The surface this binder covers belongs to a SnoaL-like domain-containing protein from saccharomyceta. It spans helices, strands and loops, mixing aromatic and aliphatic side chains with charged ones.

Target sequence: MADQAKIIEQLQKRLQILEDKNELQTLLNAYCTTADSKDWKGYADTYIEDGPIMTFESWGDIVGKEAILKAASVEAQFEGLQHTMTNMEFKVDGSDKATGTAYLWFCATPETAKPEIHYAFGGPYRFEFQRTAQGWRIAHMWMKKIWAQGTDTKKVFGGA

The starting design is a 69-residue minibinder: GPTEEELADMAFDLFLAAVANEVTEDDLALARELAERYPDDEVIRTFIKPFFRIHDAYQRGEVPEGGAA

Computed backbone of the complex, before any changes:
Amino acid sequence: MADQAKIIEQLQKRLQILEDKNELQTLLNAYCTTADSKDWKGYADTYIEDGPIMTFESWGDIVGKEAILKAASVEAQFEGLQHTMTNMEFKVDGSDKATGTAYLWFCATPETAKPEIHYAFGGPYRFEFQRTAQGWRIAHMWMKKIWAQGTDTKKVFGGA
Amino acid sequence: GPTEEELADMAFDLFLAAVANEVTEDDLALARELAERYPDDEVIRTFIKPFFRIHDAYQRGEVPEGGAA
């Protein structure tokens, strides 16, 4: 009885960690698909309600869901958007906080009838996450652009 | 006076001008005024700080690294 209770408790902890990693991957997929479909309210809802932060080295911190929504929504100018995150890694311990890393491959195409004309870039993400009543949400996102290709004809990505 | 949404739009439009390297003297004056008149407004603060950072980088001949997807 006591040995079974301890085994069950250990299995429940392991299951929680696996479920947390799965939910975090689902959250980052939603980040990508909401932005790509121009569902900016859905995109903003991937972040926590109070004081989320989006950070870029040259721009600094963009603070708050409203500001993050406005910053992301400039991408609506492009007919085609594609965010791809690869090499997702998460650090979870069963608490209400987690961290993660991934790599971005992003492309924005002004006119999808002319797909050879685009701006693309990529680089590492870092994330801090919080478990909320509605599930896991992004508390802080950092992204560093390490490569770019094409021309930012809409001038919305900061020249690189 | 302007609404909170109008103030946020003004601060955001300034931010976009900085990102595009298209800041005018009128933009600089407006950014300074917004920062002075609304020092505690979160959206104004969040866009005016990077406005000056980005503009200063371009003035130094740098390319500001930024832009998230």

All structures and binding outcomes here come from computer prediction, and none has been measured. Each mutant is made from the running best and compared with it. Replacements are always in the binder.

What does L16M do in the binder's first helix? The mutant ranks better and becomes the running best. Leucine only grazes target V74, whereas methionine rests against both V74 and V156. Its longer, flexible side chain probably reaches these hydrophobic neighbors more easily.

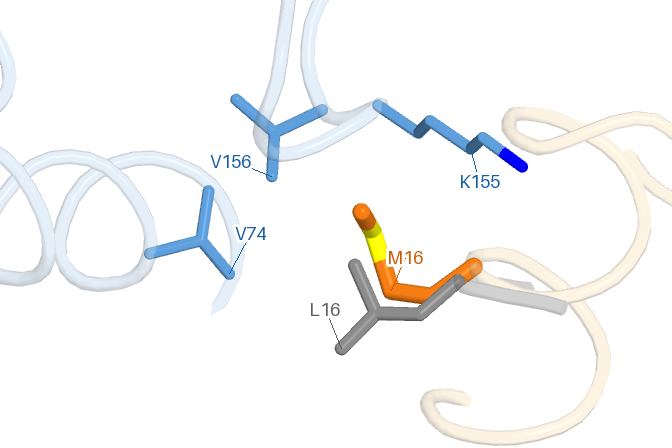
L16M beside target V74, K155 and V156, with the old side chain gray, the new one orange and target residues blue. The close-ups each come from a single predicted structure, whose polar contacts are dashed; the text goes by what most predictions agree on, which may be fewer bonds.

How do P50L in the third helix and E65D in the tail loop fare together? Predicted binding is far stronger, and both are carried forward. Proline makes scant contact with target W59 and D61, but leucine lies along W59, G60, D61 and I62. D65 keeps the glutamate's contacts with target S58 and K145. Added packing and the removal of a helical proline make L50 the likelier cause, though neither replacement is tested alone.

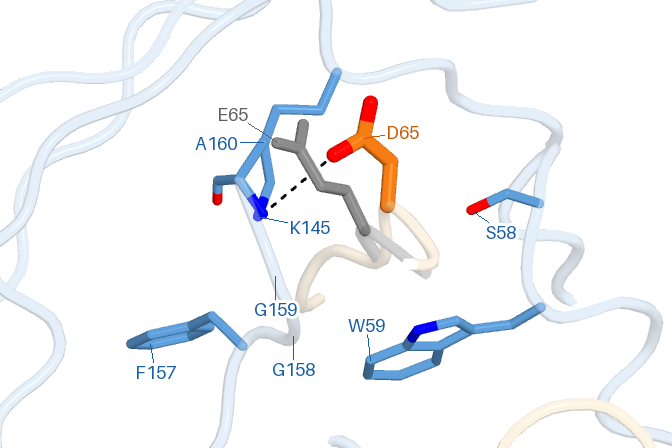
E65D with target S58, W59, K145 and F157 through A160.

Does E42Q, in the third helix, make a difference? The ranking is essentially unchanged, so the running best stays. Both side chains lean on target V63, a contact that seems not to need the charge.

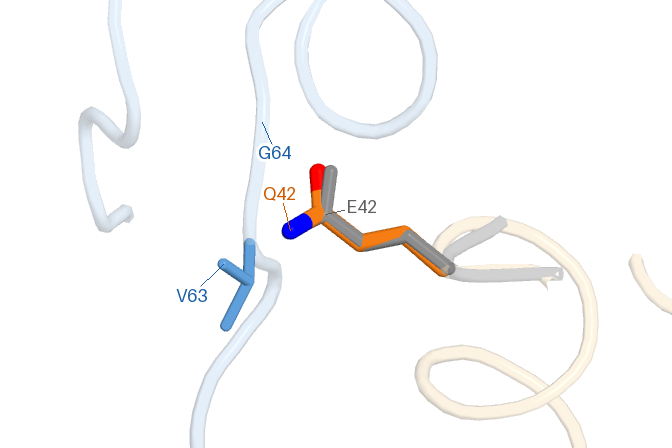
E42Q near target V63 and G64.

What follows from combining F15S, E42K and L50Y? This mutant ranks far worse. In the first helix, the small, polar serine gives up phenylalanine's contact with target W59, while K42 lets go of target V63. Y50 still meets target W59 and I62 but loses G60 and D61. Any of these losses could contribute.

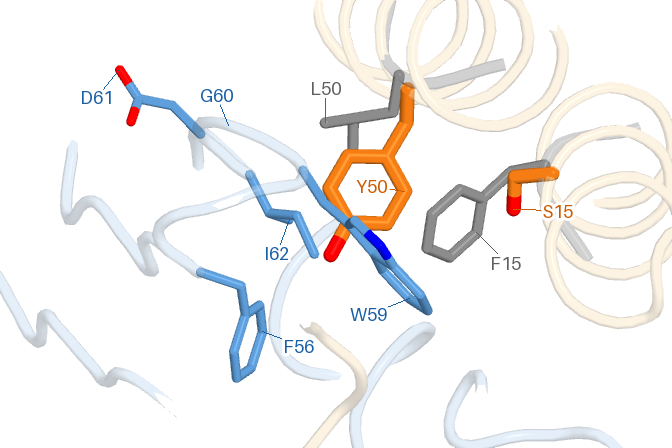
L50Y and F15S with target F56 and W59 through I62.

What about A29K in the second helix? Predicted binding holds level, and the replacement is not kept. Neither residue makes lasting contact with the target, which probably explains the indifference.

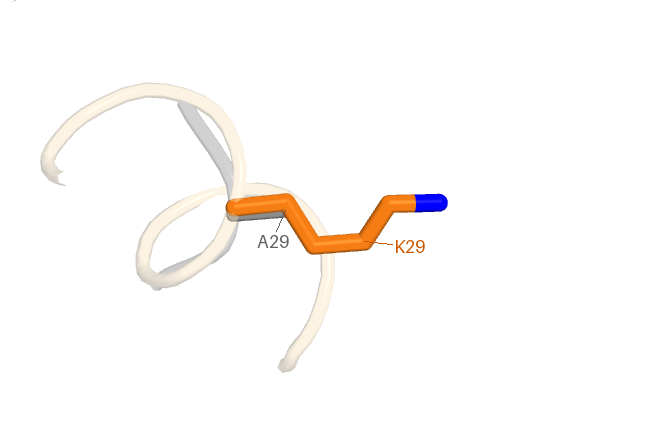
A29K, with no target residue close enough to be drawn.

How does the third helix respond to I54F? The replacement is computed to be highly unfavorable. Both residues touch target W59, and the only contact lost is between the binder's A69 and target A72. The contacts leave so large a drop unexplained, although a rigid ring may fit poorly here.

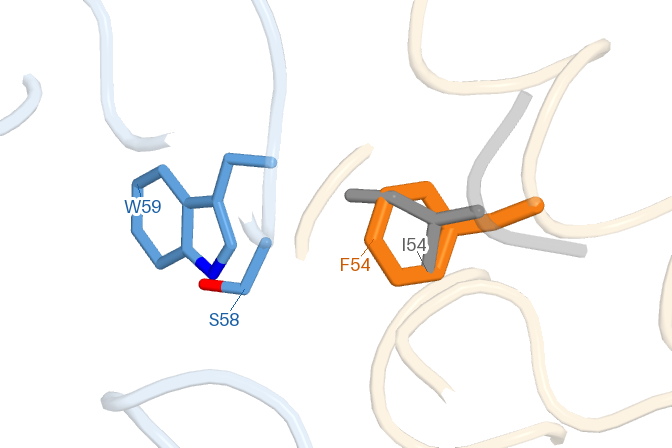
I54F beside target S58 and W59.

What happens when F47Y, L50V and R53Q enter that helix together? The mutant ranks worse. Y47 retains phenylalanine's packing on target A67 and K70 and adds hydrogen bonds to the backbone of A67 and A71. However, the shorter V50 reaches only target W59, and Q53 loses arginine's hydrogen bond to that residue's backbone. These losses may outweigh the gains, but the effects cannot be separated.

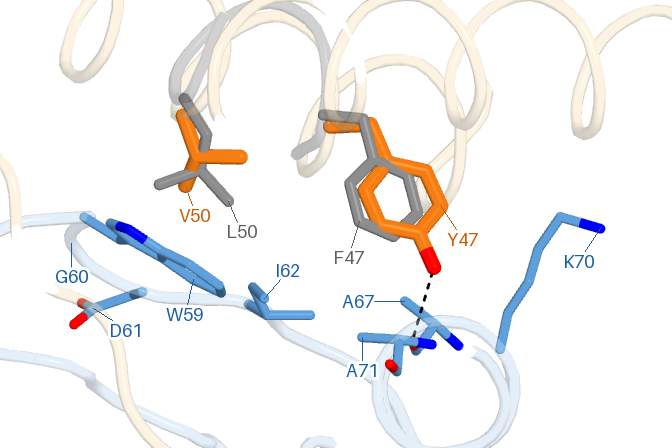
F47Y and L50V with target W59 through I62, A67, K70 and A71.

What is the effect of G66Y in the tail? It is predicted to diminish binding. Tyrosine finds target A148, but glycine's backbone hydrogen bond to target K145 disappears, and the binder's A69 loses hold of target A72 and E75. Glycine's flexibility may help the tail settle.

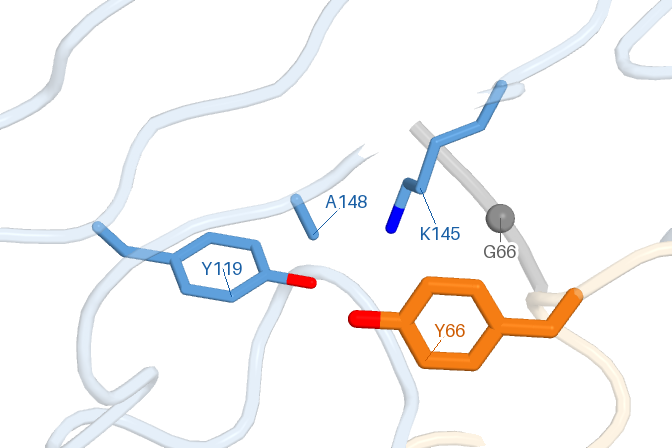
G66Y near target Y119, K145 and A148, with the old binder laid onto the new pose.

Where do A8E and V19A in the first helix, together with E42Q, leave the design? It ranks better, and all three join the running best. A19 keeps valine's contact with target W59 but releases V156, and Q42 stays on target V63. Where alanine hardly touched the target, E8 sits near the like charge of target E66, hardly an obvious benefit. Elsewhere, the binder's R53 gains packing on target G60, and its Y58 bonds to the backbone of target A160. The smaller residue 19 may allow a closer fit, but the cause is not isolated.

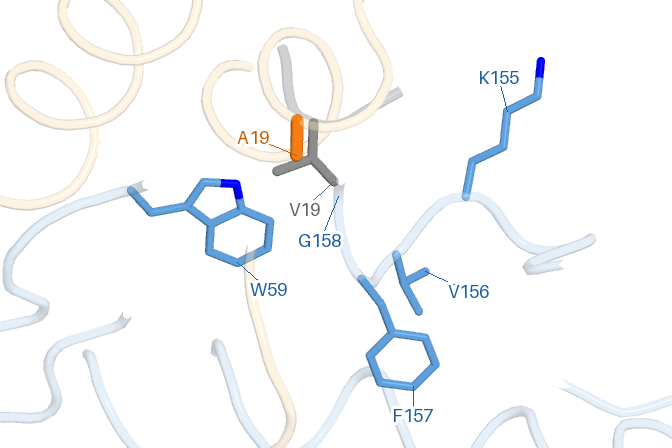
V19A with target W59 and K155 through G158.

Do the loop replacements E22Y and A69M change the picture? Predicted binding is about the same, and neither is adopted. Y22 forfeits glutamate's salt bridge to target K155. M69 preserves alanine's backbone hydrogen bonds to target Y31, Y43 and E75, and trades packing on Y43 for F56, W59 and A71. A loss and a gain may cancel, or both may matter little.

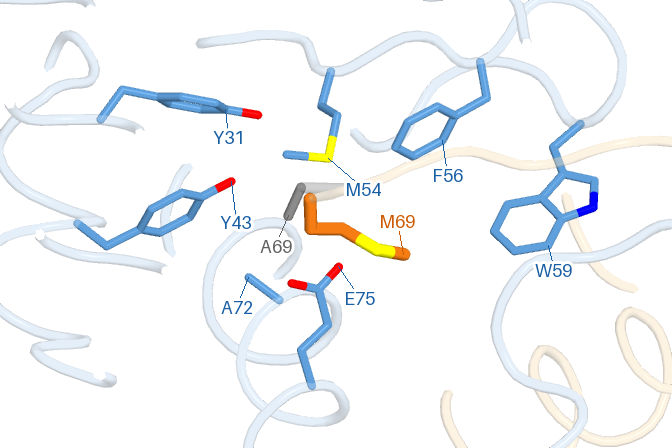
A69M among target Y31, Y43, M54, F56, W59, A72 and E75.

How does the set D9L, Y58R and P64A perform? It is computed to be unfavorable. In the first helix, leucine cannot maintain aspartate's salt bridge to target K70. R58, in the third, loses tyrosine's hydrogen bond to target A160, and the tail's backbone at position 64 switches from target G159 to W59. The binder's D65 also loses its salt bridge to target K145. The weakened polar network plausibly matters, with no single replacement clearly responsible.

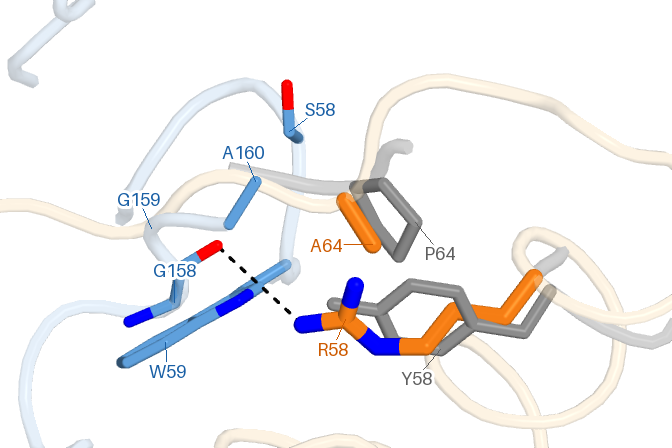
P64A and Y58R with target S58, W59 and G158 through A160.

What comes of Q42E, L50Q and D65E? Predicted binding is weaker, and the pose shifts. E42 still touches target V63. Polar Q50 bonds to the backbone of target D61 but abandons leucine's packing on W59 and I62, while E65 loses aspartate's hold on target K145 and G159. Since the exchange at 42 was neutral earlier, positions 50 and 65 are the likelier causes.

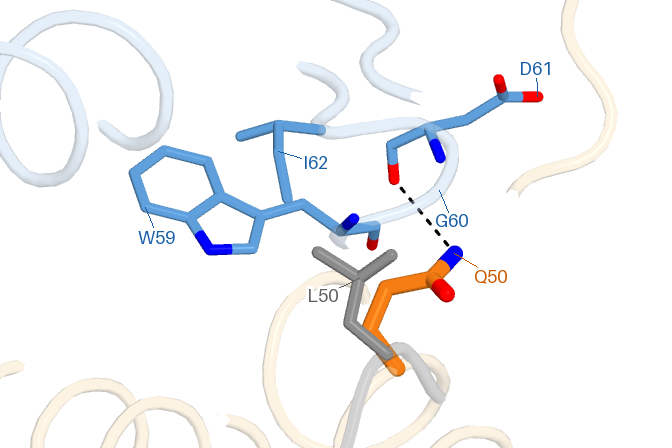
L50Q beside target W59, G60, D61 and I62.

What if V43I in the third helix accompanies D65T and A69E? The mutant ranks far worse. I43 keeps valine's contact with target E66 but loses K70, and neutral T65 cannot form a salt bridge with target K145. E69 loses alanine's backbone hydrogen bonds and lies near negatively charged target E75, while the binder's A68 leaves target F106 and F121. Repulsion may dislodge the tail, though the other replacements could share the blame.

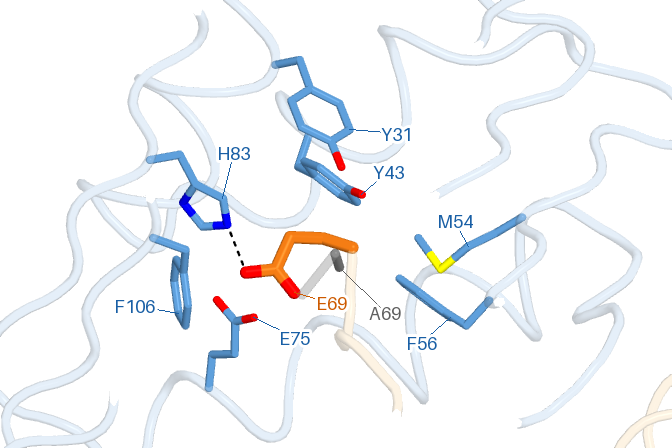
A69E among target Y31, Y43, M54, F56, E75, H83 and F106.

How do F47M and R53N work as a pair? They are predicted to diminish binding sharply. Phenylalanine spans target I62, A67 and K70, whereas methionine holds only A67. N53 keeps the hydrogen bond to target W59 but lacks arginine's packing on W59 and G60. Both replacements shrink the contact surface, so either could be costly.

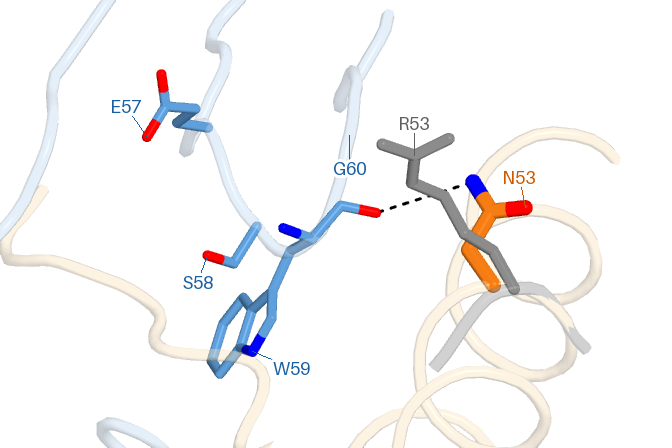
R53N with target E57, S58, W59 and G60.

What does L50F do on its own? It ranks far worse, and the prediction cannot place the binder with confidence. There are thus no reliable new contacts to compare, but the ring may be too bulky for leucine's place along target W59 through I62.

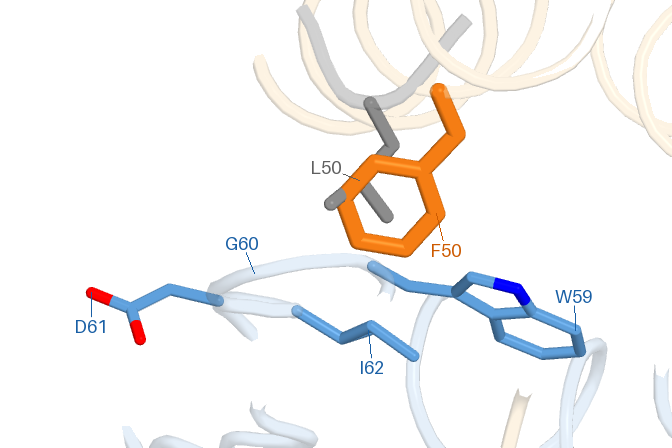
L50F with target W59, G60, D61 and I62.

And F47M alone? Predicted binding is much weaker. This time methionine retains target I62 and loses A67 and K70, suggesting that phenylalanine's broad ring is what bridges them. This replacement could by itself explain the earlier paired result, leaving the effect of R53N uncertain.

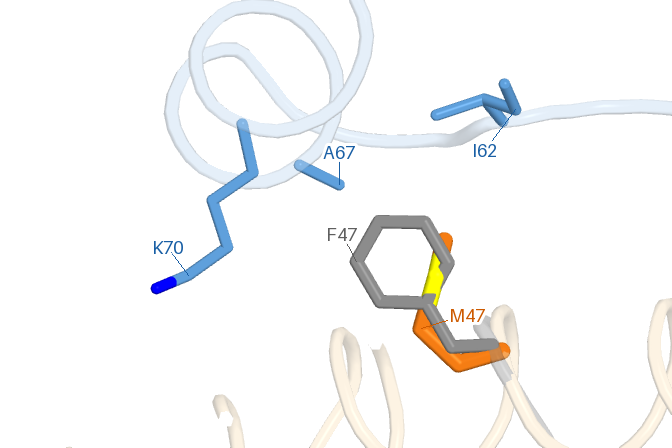
F47M near target I62, A67 and K70.

How does A19L compare with the running best? It ranks worse. Leucine touches target W59 just as alanine does, but elsewhere the binder's F47 loses target I62, R53 loses target G60, and Y58 loses target A160. The tail gains backbone hydrogen bonds to target S58 and W59. Extra bulk may nudge the binder out of place, consistent with the earlier gain that included V19A.

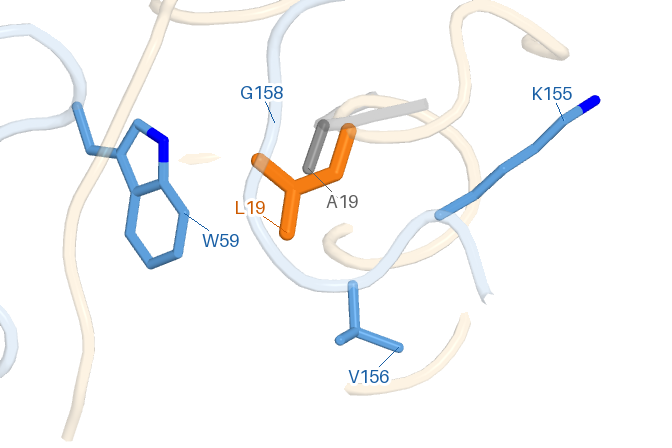
A19L with target W59, K155, V156 and G158.

The overall best design carries A8E, L16M, V19A, E42Q, P50L and E65D. It ranks far better than the start, and its interface is predicted with confidence. Its sequence is: GPTEEELEDMAFDLFMAAAANEVTEDDLALARELAERYPDDQVIRTFIKLFFRIHDAYQRGEVPDGGAA

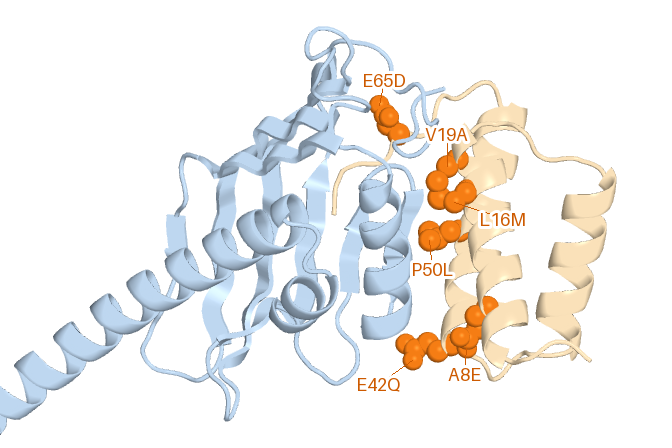
The whole final complex, with the target pale blue, the binder pale orange and side chains that differ from the start as orange spheres.

For this target, the predictions favor closely fitted hydrophobic side chains around W59: the binder's F15, a small alanine at 19, leucine at 50 and isoleucine at 54. They also favor phenylalanine at 47 to span target I62, A67 and K70, and methionine at 16 to reach target V156. The binder's F12 covers target K70, A71 and V74, but is never varied.

With less certainty, they favor keeping the binder's R53 against target W59 and G60, and its D9 and D65 paired with target K70 and K145. The tail fares best with glycine at 66 and an uncharged residue at 69. The clearest things to avoid are phenylalanine at 50 or 54, methionine at 47, leucine at 19 and tyrosine at 66. A polar residue at 50 and a negative charge at 69 also look unfavorable, though both appear only alongside other replacements.